Designing a minibinder for a DUF4412 protein

How can a small protein cover an oily patch while also satisfying the polar backbone beside it? That is the problem at this site on a DUF4412 domain-containing protein from Enterobacteriaceae, where methionines, valines and aromatic rings lie near exposed backbone and charged side chains.

Target sequence: MRIDTLEEETGMKFSSAIMALAPVAGNAAKDHSIELKCEKIKVTVFDKKGAIFIDSIPSKDGPSKMDHVKVEQTEMMGFPVIKTRFVAYPEMGGTYGLYNLYTYDDGQPAVLTSEWLNADDQPMRPVKSYECSKPVEKMQTMPDIQSIGEMRGQ

Starting binder: MVRVLLIVDGELRLNEEMSKKDALSYVKSNLKGATDVTFDNENNIARFISKDGTERIIIVLSEEDLQ

Every structure and binding change here comes from a computer model judging predicted interfaces, with nothing measured. Each mutant is made from the current lead, at first the starting binder, and compared with it. Mutations are always in the binder.

1. Q: A34 makes a backbone hydrogen bond with target S129, and F39 packs on target M76 and M77. What do A34S and F39Y do together?

A: They give a large predicted loss, with no reliable binding pose. Each adds a hydroxyl, which may be costly against the methionines, though either mutation could be responsible.

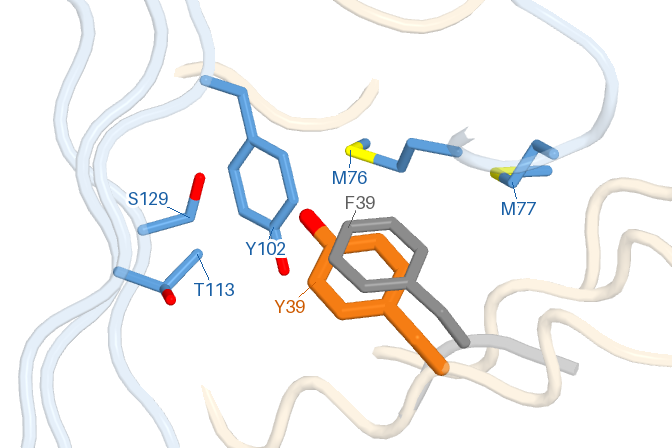
F39Y near target M76, M77 and Y102, with the old side chain gray, the new one orange and target residues blue. Here and below, any dashes link polar atoms that lie close in one sampled model; a bond that most other predictions lack is treated as absent in the text.

2. Q: Strand residue T38 has no steady contact with the target. How does T38S fare?

A: Predicted binding is essentially unchanged, and the lead stays. Serine makes no steady contact either, so the missing methyl group probably matters little.

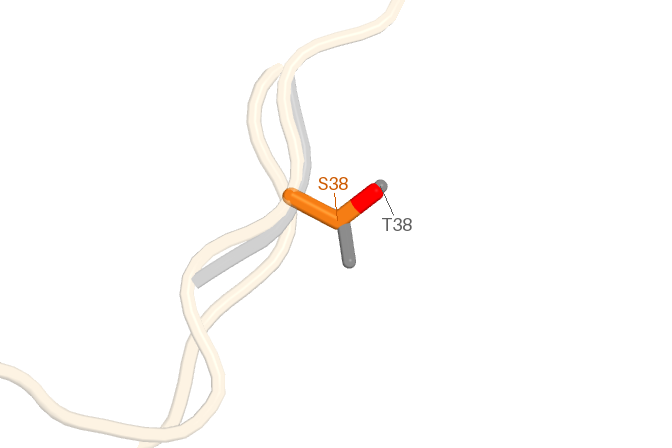
T38S, with no target residue close enough to draw.

3. Q: K32 forms a salt bridge with target E131, while N41 packs on target M76 and hydrogen-bonds to the M77 backbone. What follows from K32N and N41Y?

A: Predicted affinity is lower, and the placement becomes uncertain. Losing the charge or the amide's hydrogen bond could explain this.

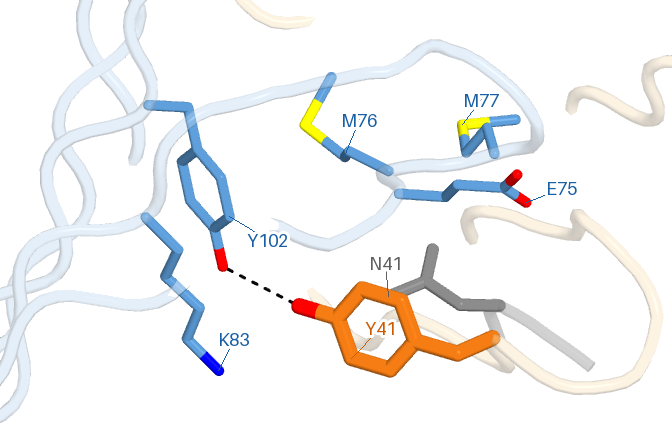
N41Y near target E75, M76 and M77.

4. Q: Helix residue K21 only grazes target Q108. What is the effect of K21R?

A: It is predicted to be harmless but no real help, so it is not kept. Arginine also just brushes Q108, and this peripheral position seems to accept either positive side chain.

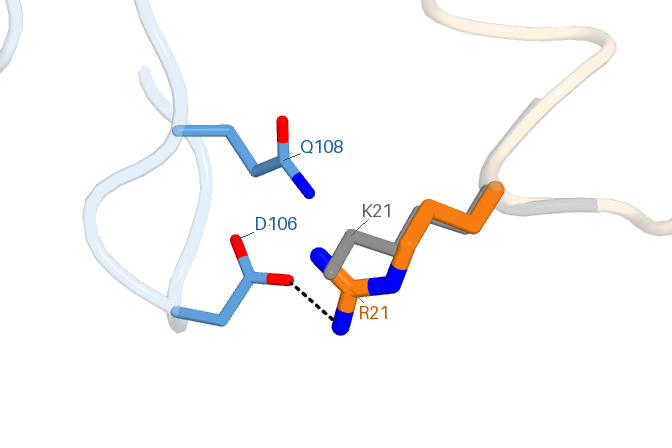
K21R near target D106 and Q108.

5. Q: K28 packs on target Y104 and V111 and hydrogen-bonds to the P109 backbone. N44 lies on target M77 and hydrogen-bonds to the G78 backbone. What about K28F with N44V?

A: Predicted binding is greatly reduced, and the model cannot settle on a pose. Neither new side chain can hydrogen-bond, which may leave target backbone groups without partners.

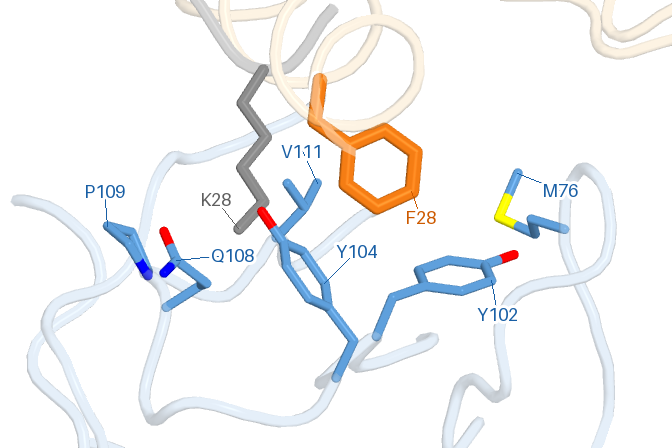
K28F near target Y104, P109 and V111.

6. Q: L24 packs on target F79 and Y104. V37 packs on target V127 and pairs with its backbone. How do L24F and V37M perform?

A: The pair is predicted to be very harmful, leaving no trustworthy pose. Methionine lacks valine's strand-favoring branch and might disturb the pairing, but the two mutations' effects cannot be separated.

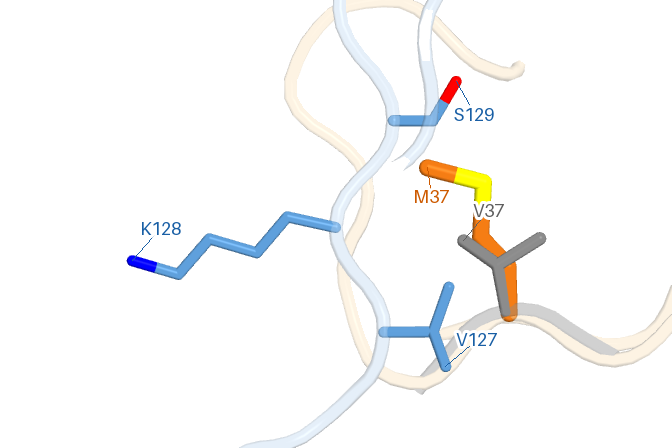
V37M overlaid on the lead's pose, near target V127, K128 and S129.

7. Q: E11, in a binder strand, makes no lasting target contact. Does E11V matter?

A: Predicted affinity is about the same, and the lead stays. Valine likewise has no steady partner, probably because the position lies away from the interface.

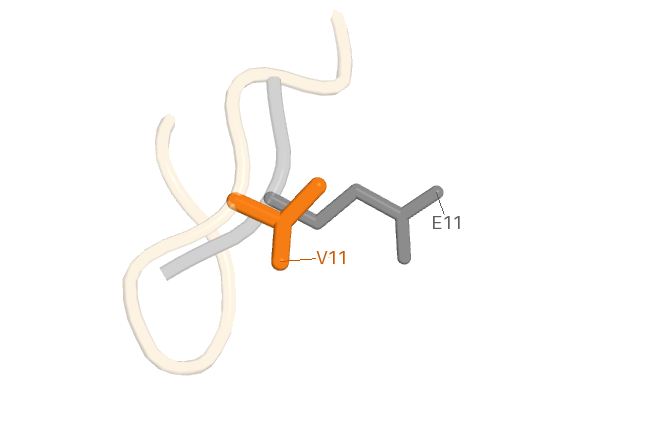
E11V, with no target residue within drawing range.

8. Q: L24 rests on target F79 and Y104, while S62 has no steady target contact. What comes of L24W and S62T?

A: This is a predicted gain, and the mutant becomes the current lead. W24 packs on target M76, F79, V81, Y104, Q108 and V111 and hydrogen-bonds to the P109 backbone. Binder K28 gives up that bond and its Y104 contact, instead packing on target P109 and forming a salt bridge with E131. T62 gains no contact, so the likelier cause is tryptophan, which offers both a broad nonpolar face and an NH donor.

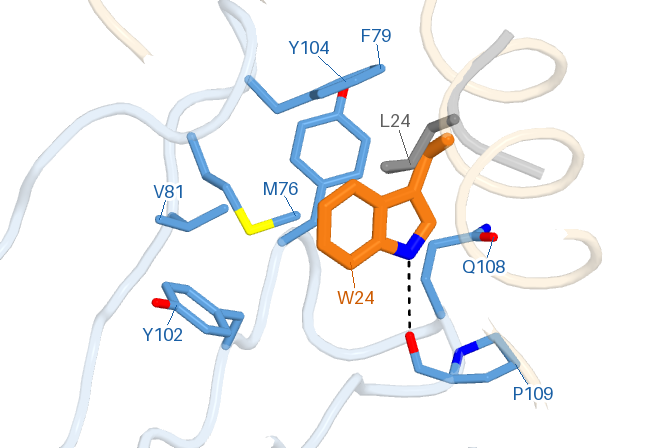
L24W among target M76, F79, V81, Y104 and P109.

9. Q: A34 pairs with the backbone of target S129, and N44 contacts target M77 and the G78 backbone. What happens with A34V and N44T?

A: Predicted affinity is much lower, and the pose is in doubt. Valine may crowd the backbone pairing, or threonine may be too short to replace asparagine's hydrogen bond.

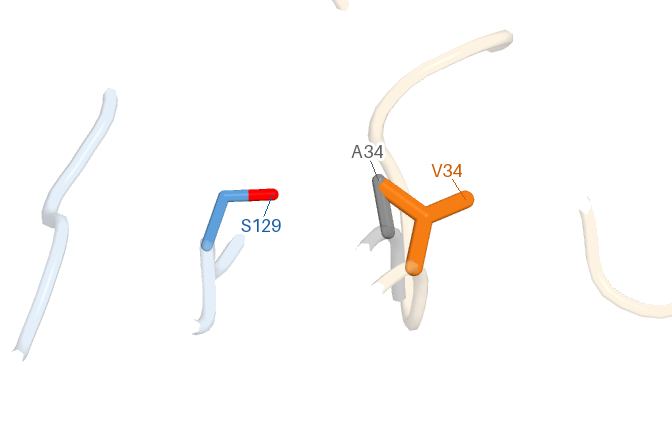
A34V beside target S129.

10. Q: K20 lightly touches target G78, F79 and Y104, and F39 packs on target M76, M77 and Y102. How do K20R and F39D fare?

A: A large predicted loss results, without a dependable pose. F39D is the stronger suspect, since it replaces a ring with a charge in nonpolar surroundings.

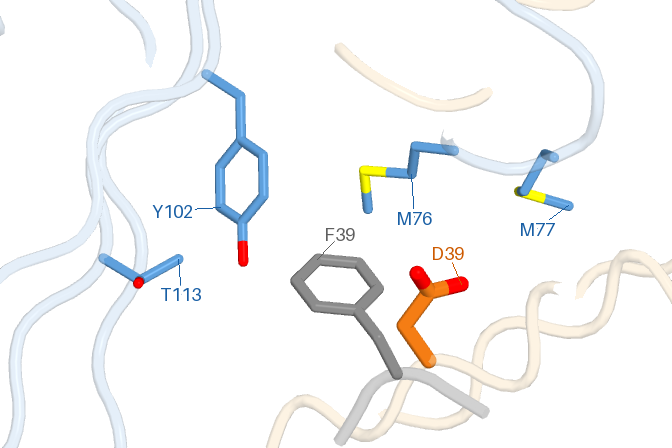
F39D near target M76, M77, Y102 and T113.

11. Q: D36 packs on target P126 and pairs with the V127 backbone, while V60 touches target F79. What do D36N and V60I do?

A: Predicted binding is sharply reduced, and no convincing pose emerges. Both mutations are conservative, and the contacts do not explain so large an effect.

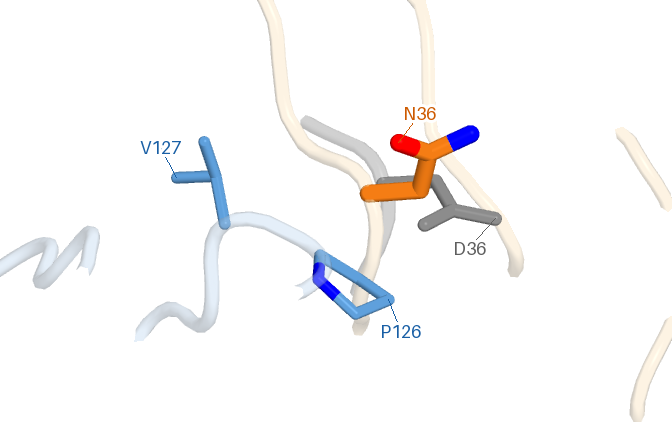
D36N beside target P126 and V127.

12. Q: D65, near the binder's C-terminus, has no steady target contact. What does D65Q do?

A: It is predicted to be helpful and joins the current lead. Q65 has no steady contact either, so the interface offers no explanation.

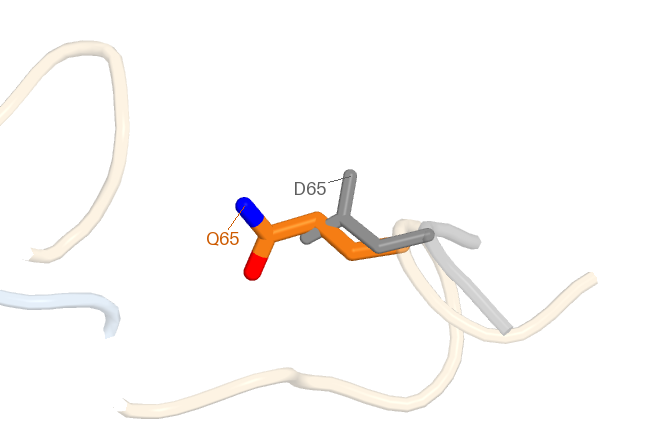
D65Q, with no target residue near enough to show.

13. Q: K28 packs on target P109 and V111 and forms a salt bridge with E131. L31 touches target S129 and hydrogen-bonds to it through its own backbone. What about K28R with L31Y?

A: Predicted affinity falls steeply, and the binder cannot be placed with confidence. Charge is preserved, so added bulk on these neighboring helix turns may be the trouble.

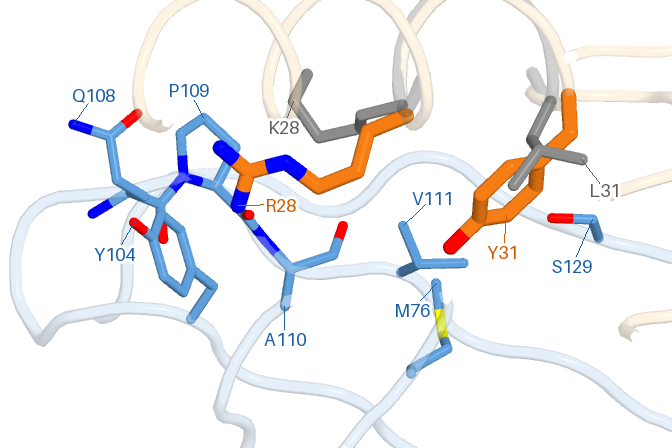
K28R and L31Y overlaid on the lead's pose, near target P109, V111 and S129.

14. Q: K21 now packs on target Q108, and V37 still lies along target V127. What follows from K21R and V37K?

A: Together they are predicted to be very harmful, with no reliable pose. K21R alone was tolerated in the starting binder, which points to V37K, a long charged chain replacing a compact nonpolar one.

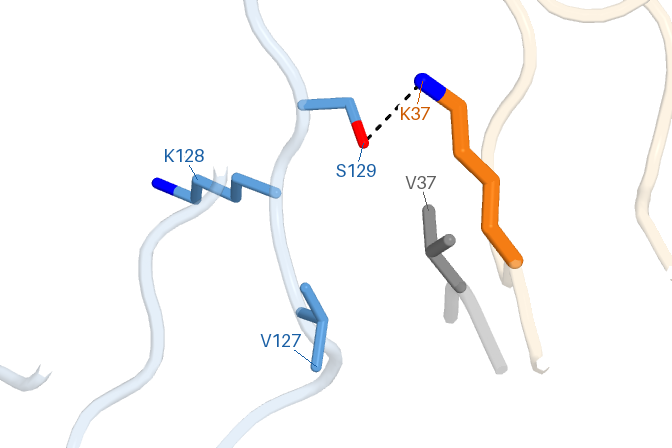
V37K near target V127, K128 and S129.

15. Q: L31 contacts target S129, and K32 forms a salt bridge with target E131. How do L31E and K32R perform?

A: The predicted loss is large and the pose unresolved. Arginine keeps the positive charge, so suspicion leans toward glutamate, which removes nonpolar surface and brings an acid near E131.

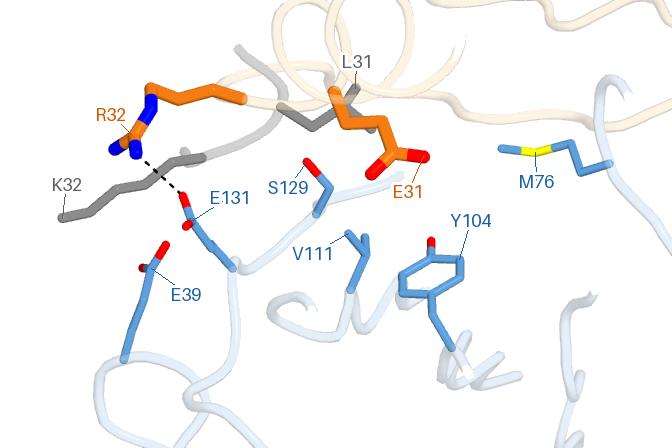
L31E and K32R near target V111, S129 and E131.

16. Q: Y26 has no steady target contact, while K28 touches target P109 and V111 and pairs its charge with E131. What comes of Y26F and K28Q?

A: Predicted binding is greatly improved, making this the current lead. Q28 keeps the P109 and V111 packing and hydrogen-bonds to the target A110 backbone. The salt bridge to target E131 passes from binder residues 28 and 32 to K51. Binder W24 adds packing on target P109 and L31 on V111, while V27 leaves F79. A neutral amide may suit this partly nonpolar spot better than a charge, though F26, still without steady contact, could contribute indirectly.

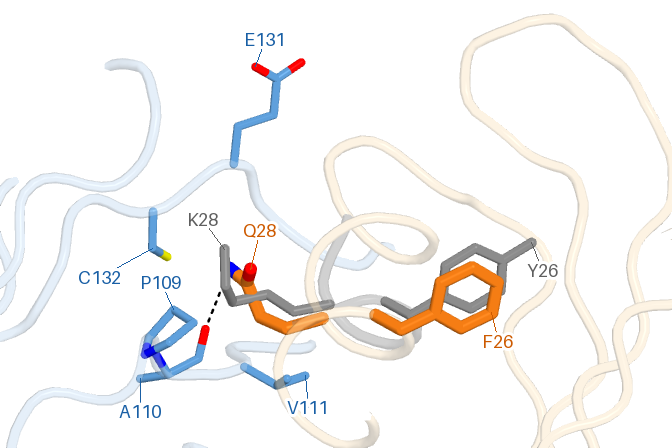
K28Q and Y26F, with target P109, A110, V111 and E131.

17. Q: V37 packs on target V127 and shares backbone hydrogen bonding with it. What is the effect of V37Y?

A: Predicted affinity is far lower, with no credible pose. Together with the methionine and lysine mutants, this single mutation suggests that the pairing needs a compact side chain here.

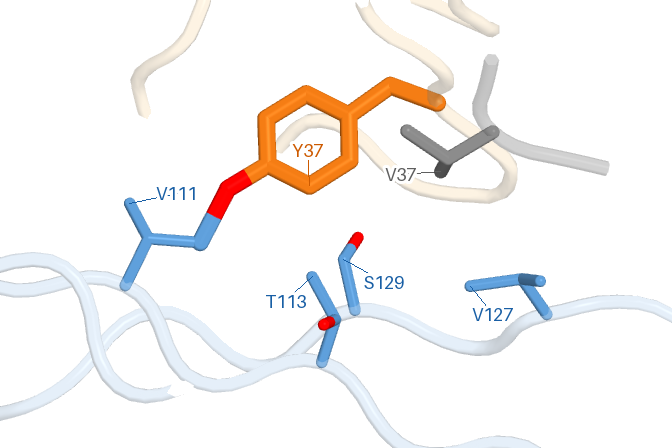
V37Y near target V111, T113, V127 and S129.

18. Q: W24 packs on target M76, F79, V81, Y102, Y104, Q108, P109 and V111 and hydrogen-bonds to the P109 backbone. What does W24L do?

A: The reversal brings a large predicted loss and an uncertain pose. This isolates tryptophan's importance in the current lead: leucine probably underfills the pocket, and its side chain cannot donate a hydrogen bond.

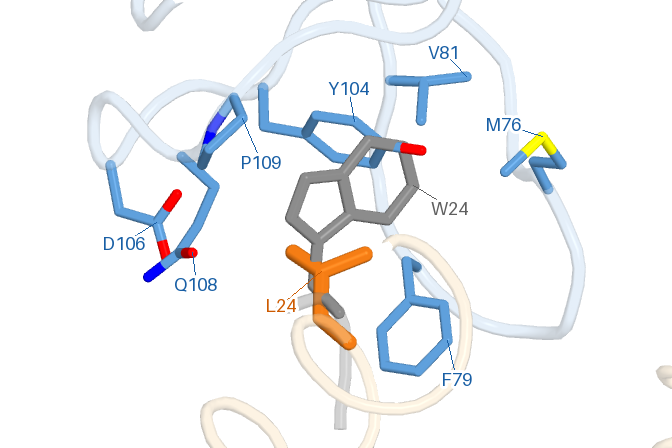
W24L among target M76, F79, V81, Y104 and P109.

19. Q: K32 still packs on target E131, and V60 on target F79. How do K32E and V60L fare?

A: Predicted binding is much reduced, and no firm pose is found. Glutamate may repel E131, or leucine may fit poorly against F79.

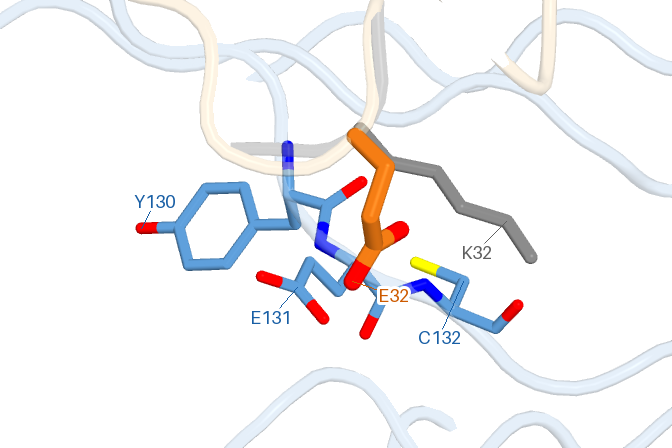
K32E overlaid on the lead's pose, near target Y130, E131 and C132.

The best design is mutant 16, which carries L24W, Y26F, K28Q, S62T and D65Q. Its modelled interface is confident, and its predicted binding is far better than the starting binder's.

Final binder: MVRVLLIVDGELRLNEEMSKKDAWSFVQSNLKGATDVTFDNENNIARFISKDGTERIIIVLTEEQLQ

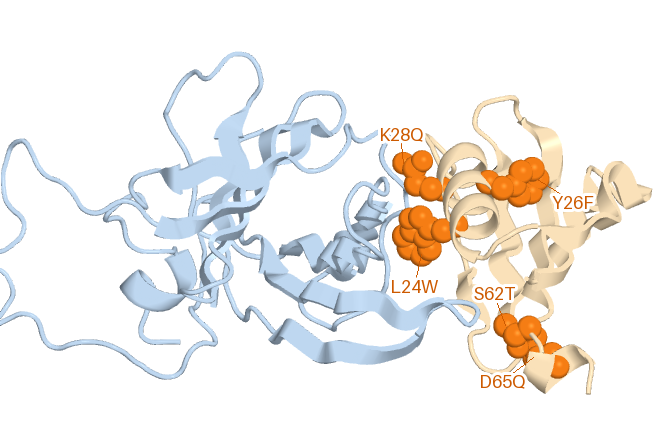
The final complex, with the target pale blue, the binder pale orange and side chains that differ from the start as orange spheres.

What does this target want? The predictions favor tryptophan at binder position 24, filling the pocket around target M76, F79, Y104 and V111 and bonding to the P109 backbone. They also favor glutamine at 28, reaching the target A110 backbone, although it was tested only alongside Y26F. Binder G33, A34, D36 and V37 pair with the backbone of target S129 and V127, and compact valine is preferred at 37.

Paired mutations suggest, less firmly, keeping nonpolar L31, F39 and V60 against target V111, the two methionines and F79, respectively, and keeping N41 and N44 for their hydrogen bonds to the target M77 and G78 backbone. At the rim, binder K21 and K51 form salt bridges with target D105 and E131. The predictions argue against shrinking W24 to leucine or enlarging V37 and, more tentatively, against putting charges on the nonpolar patch or acids beside target E131.